Antibody Fv design against endoribonuclease YbeY

The target is YbeY, a bacterial endoribonuclease involved in ribosomal RNA maturation. Its site combines a partly hydrophobic face of strands, neighbouring helices and an arginine-rich loop. Every effect on binding described here is a computational judgement of a predicted structure, and nothing has been measured.

Target sequence: MKVWLNQRQRGRRVSKKLVTSVLRRVFESENRDGEISILFLDDNGILKLNRKYRGIERPTDVLSFALNQGDFPDPQPEMWGDIVISVETAARQAVEAGDSFEDEITRLLVHGALHLLGYDHERSKKDAARMRRMEWKIISSMEKD

Starting Fv: VH: QVQLQESGAEVMKPGASVKISCKATGYLTRVYIIEWVKQRPGHGLEWIGEIIFHWGSTYYNEKFKGKATFTADTSSNTAYMQLSSLTSEDSAVYYCARLLDDIFYWGQGTTLTVSS VL: DIELTQSPATLSVTPGDSVSLSCRASQSVLTKLHWYQQKSHESPRLLIKYASTLESGIPSRFSGSGSGTDFTLSINSVETEDFGMYFCQQFYDLEYTFGGGTKLEIK

Computed backbone of the complex, before any changes:
Amino acid sequence: MKVWLNQRQRGRRVSKKLVTSVLRRVFESENRDGEISILFLDDNGILKLNRKYRGIERPTDVLSFALNQGDFPDPQPEMWGDIVISVETAARQAVEAGDSFEDEITRLLVHGALHLLGYDHERSKKDAARMRRMEWKIISSMEKD
Amino acid sequence: QVQLQESGAEVMKPGASVKISCKATGYLTRVYIIEWVKQRPGHGLEWIGEIIFHWGSTYYNEKFKGKATFTADTSSNTAYMQLSSLTSEDSAVYYCARLLDDIFYWGQGTTLTVSS
Amino acid sequence: DIELTQSPATLSVTPGDSVSLSCRASQSVLTKLHWYQQKSHESPRLLIKYASTLESGIPSRFSGSGSGTDFTLSINSVETEDFGMYFCQQFYDLEYTFGGGTKLEIK
């Protein structure tokens, strides 16, 4: 698993070791390998992307941009796509949940990675439940380490 | 491996504008960042700013706002820097570089000469 | 902006000498500082990352030390291929800055 990491936020920095370990766990659980691009931004940065690509005029916690889409997706792509996370939103969500910043970053990375793998929580309640169950399974497995 | 190829040397007159290209080849993600750097003899290296390639988000060093403008053409994987209202102080080597893990991976540089 | 001041501006040495190059930041950058070498007509080349980590493929005669505001690049037993310019660069801020450089030249 290869991780391409850039951090262009003014806020708290995220460990590449943490990012890599989380993404490796997600892809191993799905018996997949490849490369991923990760970008951390502030709320303003991710708002611009959310506006441009979703038409939504507000920040969000995570965006995923899958490269393996279309009618005939590659079953083993070399590059899976991009995950973009707002560190400001992650920090606020961690406080609200009573979790550490690193716990919230982990949750968002798992969520974004499962989207790159083809999970979809917006299509149906059944798909949303399946994705949440997988998120919980993966996060729980990392707590034992 | 990403390789960067910049446009060839330019000779320009004061008051003109120039557009320097930076073509990326090799393995590319949708989210990668191109940095622009100016180097004058005796003045060292100056960071001009960056563009998040594919999406077109830009950040400029305040010193270069109004002087430099970044654009990108995703169909050709080429980033551009336009310099306006050229003066002799704009004579320099201009580098593009890919930013990854806080490290610059440099192109070969473009020499710009502004002569009266 | 975070200013980086390199000294000396020029260092004239004979091959085999050992040298130290200084980079001083106007405020703490922790260990978020890189050292680059630039030979005539070439692009900068990364030597030392994160103040003290030797880049893969760089000879072990190069080393870096320091944190906060004071940083040193050391070259043990200078070789003829080492002559050129040396720059420090901070990446503590999103707005990157470089030192003015030290020219290492043959005496």

Numbering is sequential along each chain and follows no antibody scheme. Binder residues are marked VH or VL, and unmarked residues belong to the target. In the starting model, CDR-H1 and CDR-H2 cover the face around Trp4, Leu39 and Phe65, CDR-H3 runs beside Leu5 and Asn6, and CDR-L3 meets the loop at Arg8. Each mutant is made from the current lead, initially the starting Fv, and compared with it.

1. VL Leu94 to Asp is expected to reduce affinity sharply. The leucine lies against Arg8, Gln9 and Arg10, and its backbone hydrogen-bonds to Arg8. The mutant has no reliable docked structure. An acid might seem suited to this basic loop, but arginine also has a long nonpolar stem, and covering that probably matters more here.

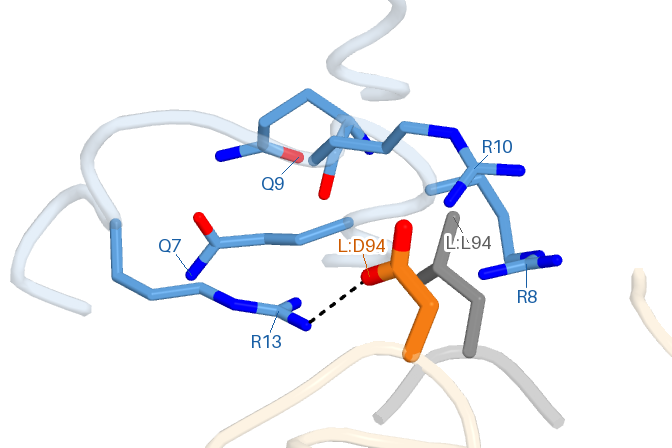
VL Leu94 to Asp beside target Arg8, Gln9 and Arg10, with the old side chain gray, the new one orange and target residues blue. Here and below, any dashes link polar atoms that lie close in one sampled model; the discussion ignores those that don't recur across predictions.

2. With VH Leu99 to Tyr, computed binding goes down steeply. The leucine rests on Arg8 while its backbone hydrogen-bonds to Asn6. The tyrosine mutant cannot be placed with confidence, possibly because the ring is too large for this space.

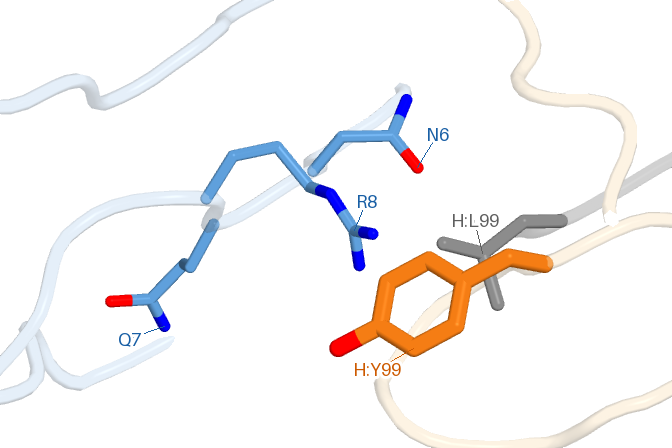
VH Leu99 to Tyr, with target Asn6, Gln7 and Arg8.

3. VL Leu94 to Glu scores far below the current lead. Glutamate reaches farther than aspartate, yet the binding mode is again uncertain. The two results suggest that an acid cannot substitute for leucine's nonpolar contact with the Arg8 to Arg10 stretch.

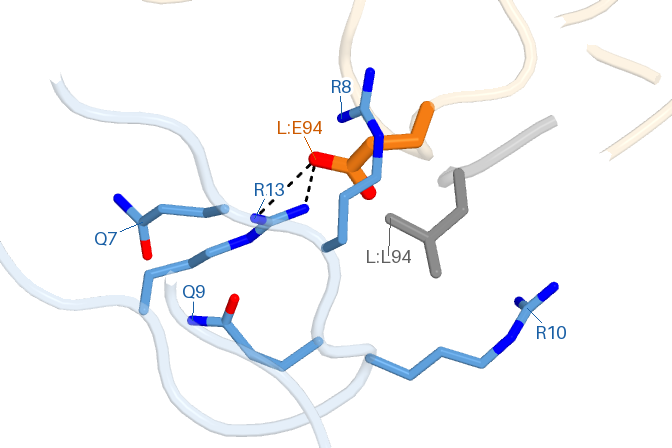
VL Leu94 to Glu, near target Arg8, Gln9 and Arg10.

4. For VH Ile52 to Phe with VH Leu99 to Asn, the predicted effect is strongly negative. The original side chains contact Leu39 and Arg8, respectively, and no dependable complex emerges without them. Added bulk at the first position or added polarity at the second could be responsible.

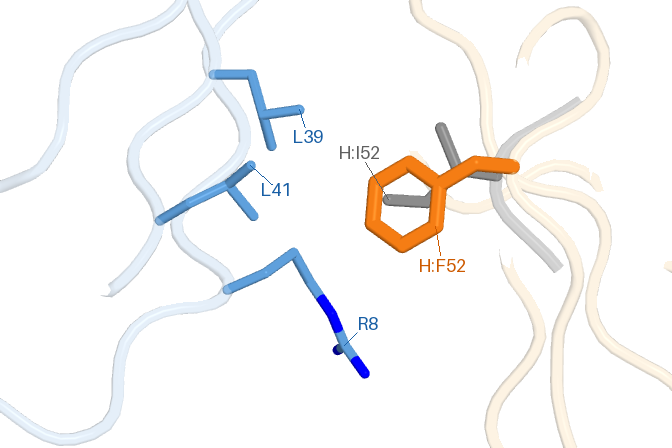
VH Ile52 to Phe, with target Arg8, Leu39 and Leu41.

5. The mutant combining VH Thr29 to Val and VH Asp102 to Pro is predicted to bind much worse. The threonine sits against Trp4, Ser37 and Met79, and the aspartate forms a salt bridge with Arg13. Valine removes a hydroxyl, while proline removes a charge and constrains the backbone. The resulting placement is unreliable, and the two effects cannot be separated.

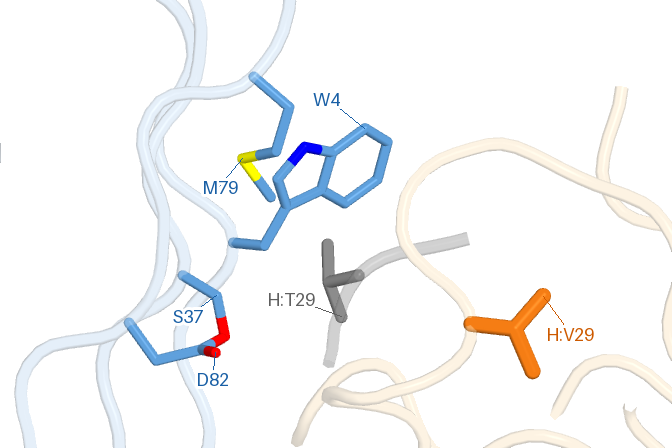
VH Thr29 to Val, overlaid on the earlier design's pose, with target Trp4, Ser37, Met79 and Asp82.

6. VH Trp55 to Phe together with VL Glu95 to Pro scores below the current lead. The tryptophan spans Leu39, Leu49, Tyr53, Phe65 and Val84, with a backbone hydrogen bond to Lys52, whereas the glutamate has no persistent target contact. The mutant's docking is uncertain. Proline may distort CDR-L3, but this pair does not isolate either replacement.

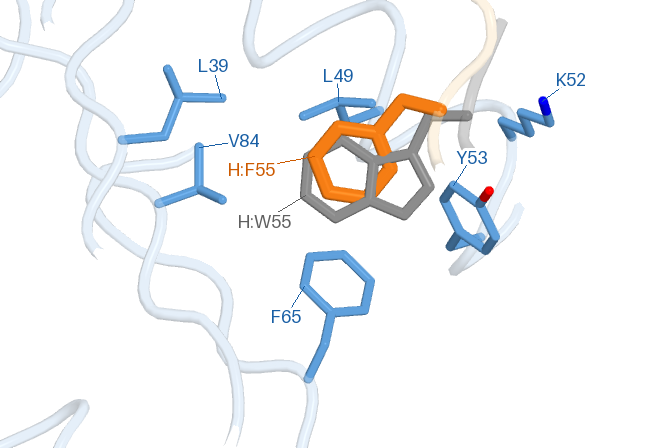
VH Trp55 to Phe, among target Leu39, Leu49, Lys52, Tyr53, Phe65 and Val84.

7. Computed binding goes down with VH Asp101 to Phe. The aspartate forms a salt bridge with Lys16, and its main chain hydrogen-bonds to that of Leu5. Phenylalanine cannot keep the charge pair, which may be why no convincing complex is obtained.

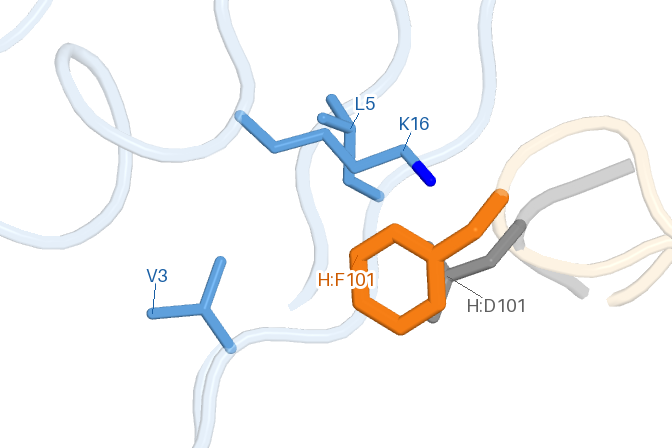
VH Asp101 to Phe, with target Val3, Leu5 and Lys16.

8. VH Leu99 to Asp plus VL Lys32 to Trp is expected to reduce affinity greatly. The mutant removes a potentially repulsive lysine near Arg13, but also the leucine that lies on Arg8, and its position on the target is unresolved. A cost from losing leucine would fit the other VH 99 mutants, though the bulky tryptophan could contribute.

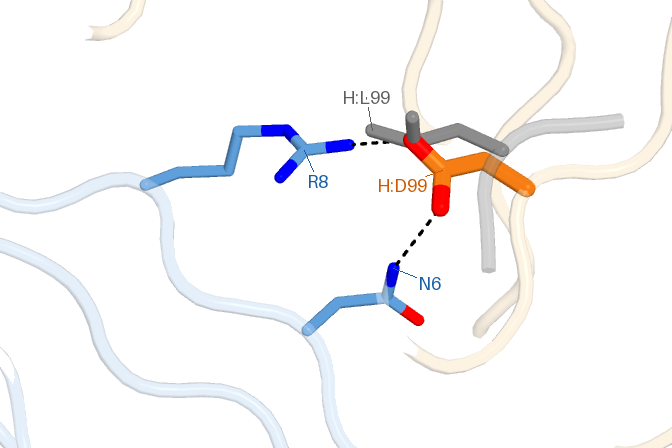
VH Leu99 to Asp, beside target Asn6 and Arg8.

9. VH Ile33 to Glu has a large negative predicted effect. The isoleucine contacts Asn6 and Arg8, and the glutamate mutant yields no trustworthy structure of the complex. Arg8 already pairs with VH Glu50, so another acid may be costly to bury there. The starting Fv remains the current lead.

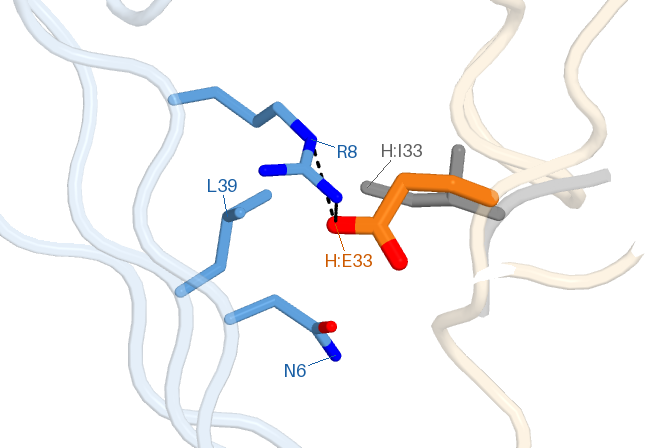
VH Ile33 to Glu, with target Asn6, Arg8 and Leu39.

10. VH His54 to Ala is expected to enhance affinity. The histidine only grazes Lys52 and Tyr53, and the alanine makes no lasting contact. Elsewhere, VL Asp93 gains a salt bridge with Arg10. Trimming a side chain that contributes little may let the Fv settle better, although the local contacts do not explain the gain. This mutant becomes the current lead.

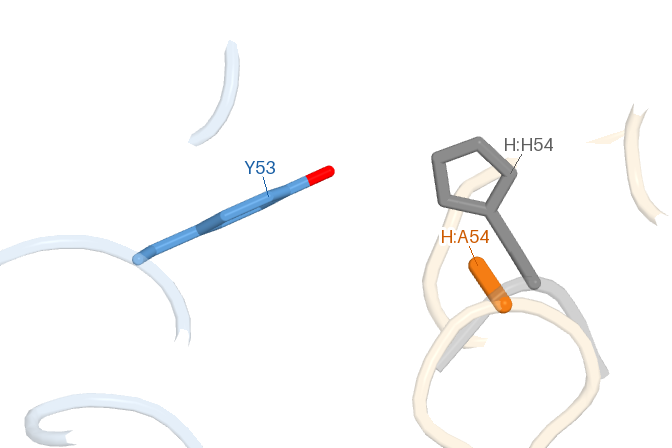
VH His54 to Ala, next to target Tyr53.

11. With VH Leu100 to Pro and VL Tyr96 to Ala, the Fv is predicted to bind worse. Proline keeps the contact with Trp4, but alanine gives up the tyrosine's packing and hydrogen bond with Arg8. VH Glu35 gains a salt bridge to Arg8, while those from VH Asp102 to Arg13 and VL Asp93 to Arg10 disappear. VL Lys32 also leaves the vicinity of Arg13. The basic loop appears less well held overall, and either replacement could be the cause.

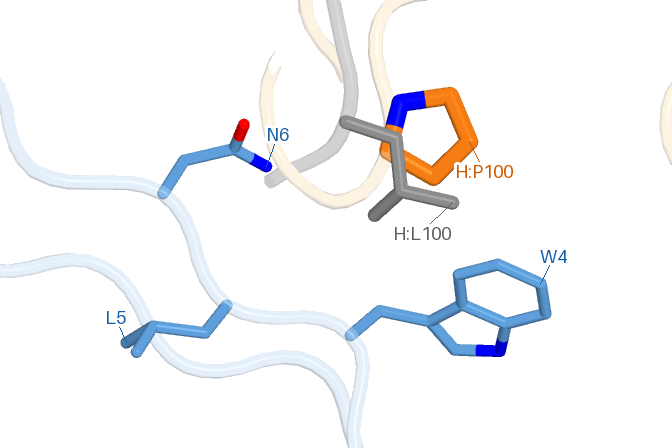
VH Leu100 to Pro, with target Trp4, Leu5 and Asn6.

12. VH Trp55 to Phe with VH Asp102 to Met scores far above the current lead. Phenylalanine keeps the contacts with Leu49, Lys52 and Phe65 but drops Tyr53. Methionine trades the Arg13 salt bridge for packing against Asn6 and Gln7 and a backbone hydrogen bond to Asn6. VH Val31 now reaches Phe65 and Val84, and VH Asp101 reaches Trp4, although its main-chain bond to Leu5 and the VH Ile33 contacts are lost. A closer fit along the strands is a plausible explanation, but neither replacement is tested alone. Both are carried forward.

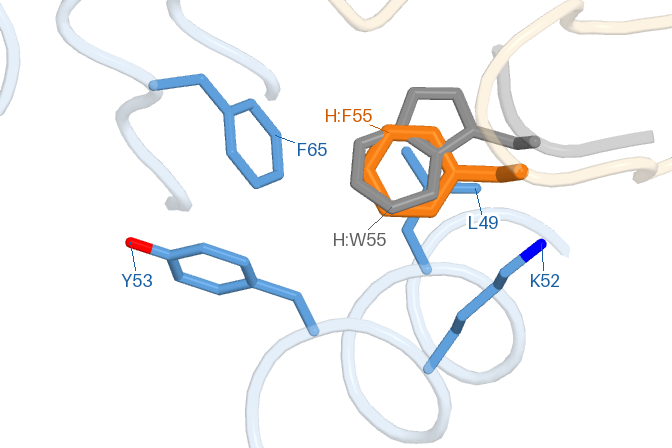
VH Trp55 to Phe, with target Leu49, Lys52, Tyr53 and Phe65.

13. The predicted effect of VH Leu99 to Met is negative. Methionine keeps the backbone hydrogen bond to Asn6 and the packing on Asn6 and Arg8, while VH Val31 loses Val84. So small a change in contacts explains little, but leucine's compact, branched shape may fit better than any alternative tried.

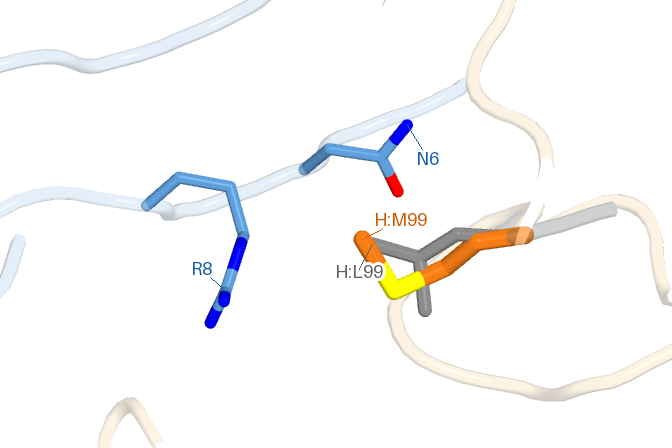
VH Leu99 to Met, against target Asn6 and Arg8.

14. Computed binding goes up with VL Tyr96 to Ile. The tyrosine packs against Arg8 and hydrogen-bonds to it, whereas isoleucine only brushes it. Nearby, VL Asp93 gains a hydrogen bond to the Gly11 backbone and a salt bridge with Arg13. A medium-sized nonpolar side chain may allow CDR-L3 to meet the basic loop more favourably. The mutant takes over as the current lead.

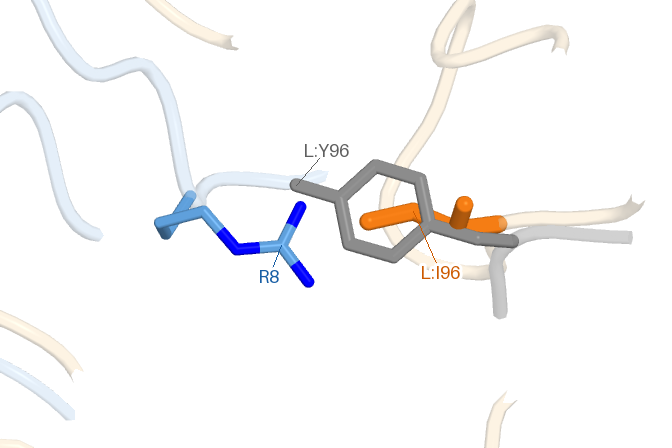
VL Tyr96 to Ile, beside target Arg8.

15. VH Val31 to Thr combined with VL Ile96 to Asp is predicted to bind worse. Threonine retains valine's packing on Leu39, Phe65 and Asp82 and adds hydrogen bonds to Ser37 and Asp82. Aspartate forms a salt bridge with Arg8. However, VL Asp93 loses its bonds to Gly11 and Arg13, and VH Thr29 loses its packing on Asp82. The new polar contacts may not repay these losses and the cost of shedding water, though the share of each replacement is unknown.

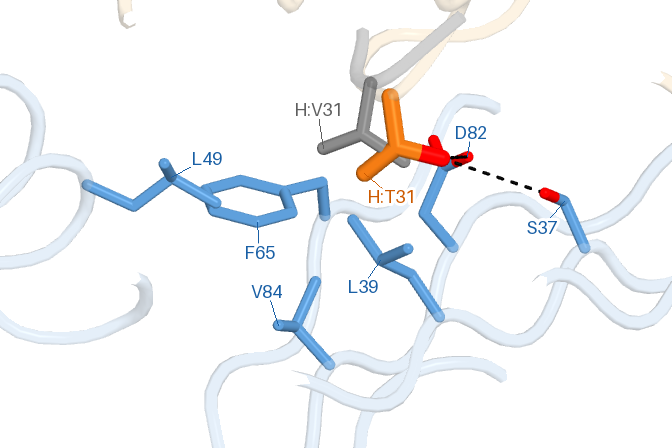
VH Val31 to Thr, with target Ser37, Leu39, Phe65 and Asp82.

16. VH Asp101 to Ser scores below the current lead. Serine preserves the hydrogen bonds to Leu5 and Asn6 but loses the Lys16 salt bridge and the packing on Trp4, while VH Met102 gains contact with Arg8. Together with the phenylalanine mutant, this suggests that the negative charge matters here.

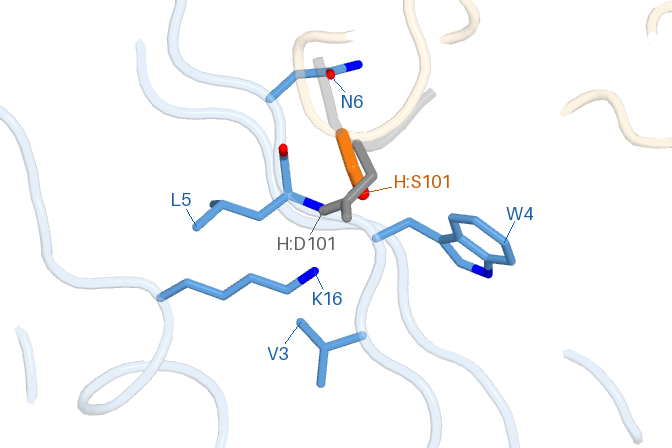
VH Asp101 to Ser, with target Trp4, Leu5, Asn6 and Lys16.

The best design overall is mutant 14, which carries VH His54 to Ala, VH Trp55 to Phe, VH Asp102 to Met and VL Tyr96 to Ile. It is predicted to bind far better than the starting Fv, and its interface is modelled with confidence.

Final Fv: VH: QVQLQESGAEVMKPGASVKISCKATGYLTRVYIIEWVKQRPGHGLEWIGEIIFAFGSTYYNEKFKGKATFTADTSSNTAYMQLSSLTSEDSAVYYCARLLDMIFYWGQGTTLTVSS VL: DIELTQSPATLSVTPGDSVSLSCRASQSVLTKLHWYQQKSHESPRLLIKYASTLESGIPSRFSGSGSGTDFTLSINSVETEDFGMYFCQQFYDLEITFGGGTKLEIK

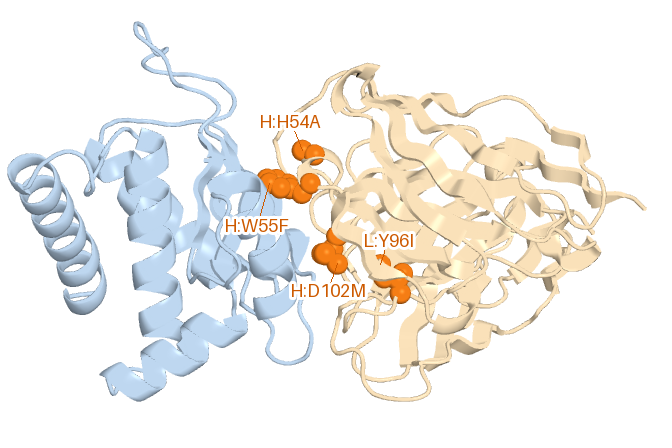
The final complex, with the target pale blue, the binder pale orange and side chains that differ from the start shown as orange spheres.

On this target, the predictions favour nonpolar packing supported by well-placed acids. Along the Trp4 to Gln7 strand, they favour leucine at VH 99, aspartate at VH 101 to pair with Lys16, and backbone hydrogen bonds from CDR-H3 to Asn6. Methionine at VH 102 and phenylalanine at VH 55, facing Leu49 and Phe65, are supported as a pair. VH Thr29 and VH Val31 cover the face around Asp82, and a small side chain suits VH 54.

At the basic loop, the preferred arrangement has leucine at VL 94 lying on Arg8 and Arg10, with isoleucine in place of tyrosine at VL 96. The salt bridges come from VH Glu50 to Arg8, VL Glu95 to Arg10 and VL Asp93 to Arg13. The predictions argue against acids at VL 94 or VH 33 despite the nearby arginines, against replacing VH Leu99, and against removing the charge at VH 101. Every mutant that adds a proline also scores lower, though always alongside a second replacement.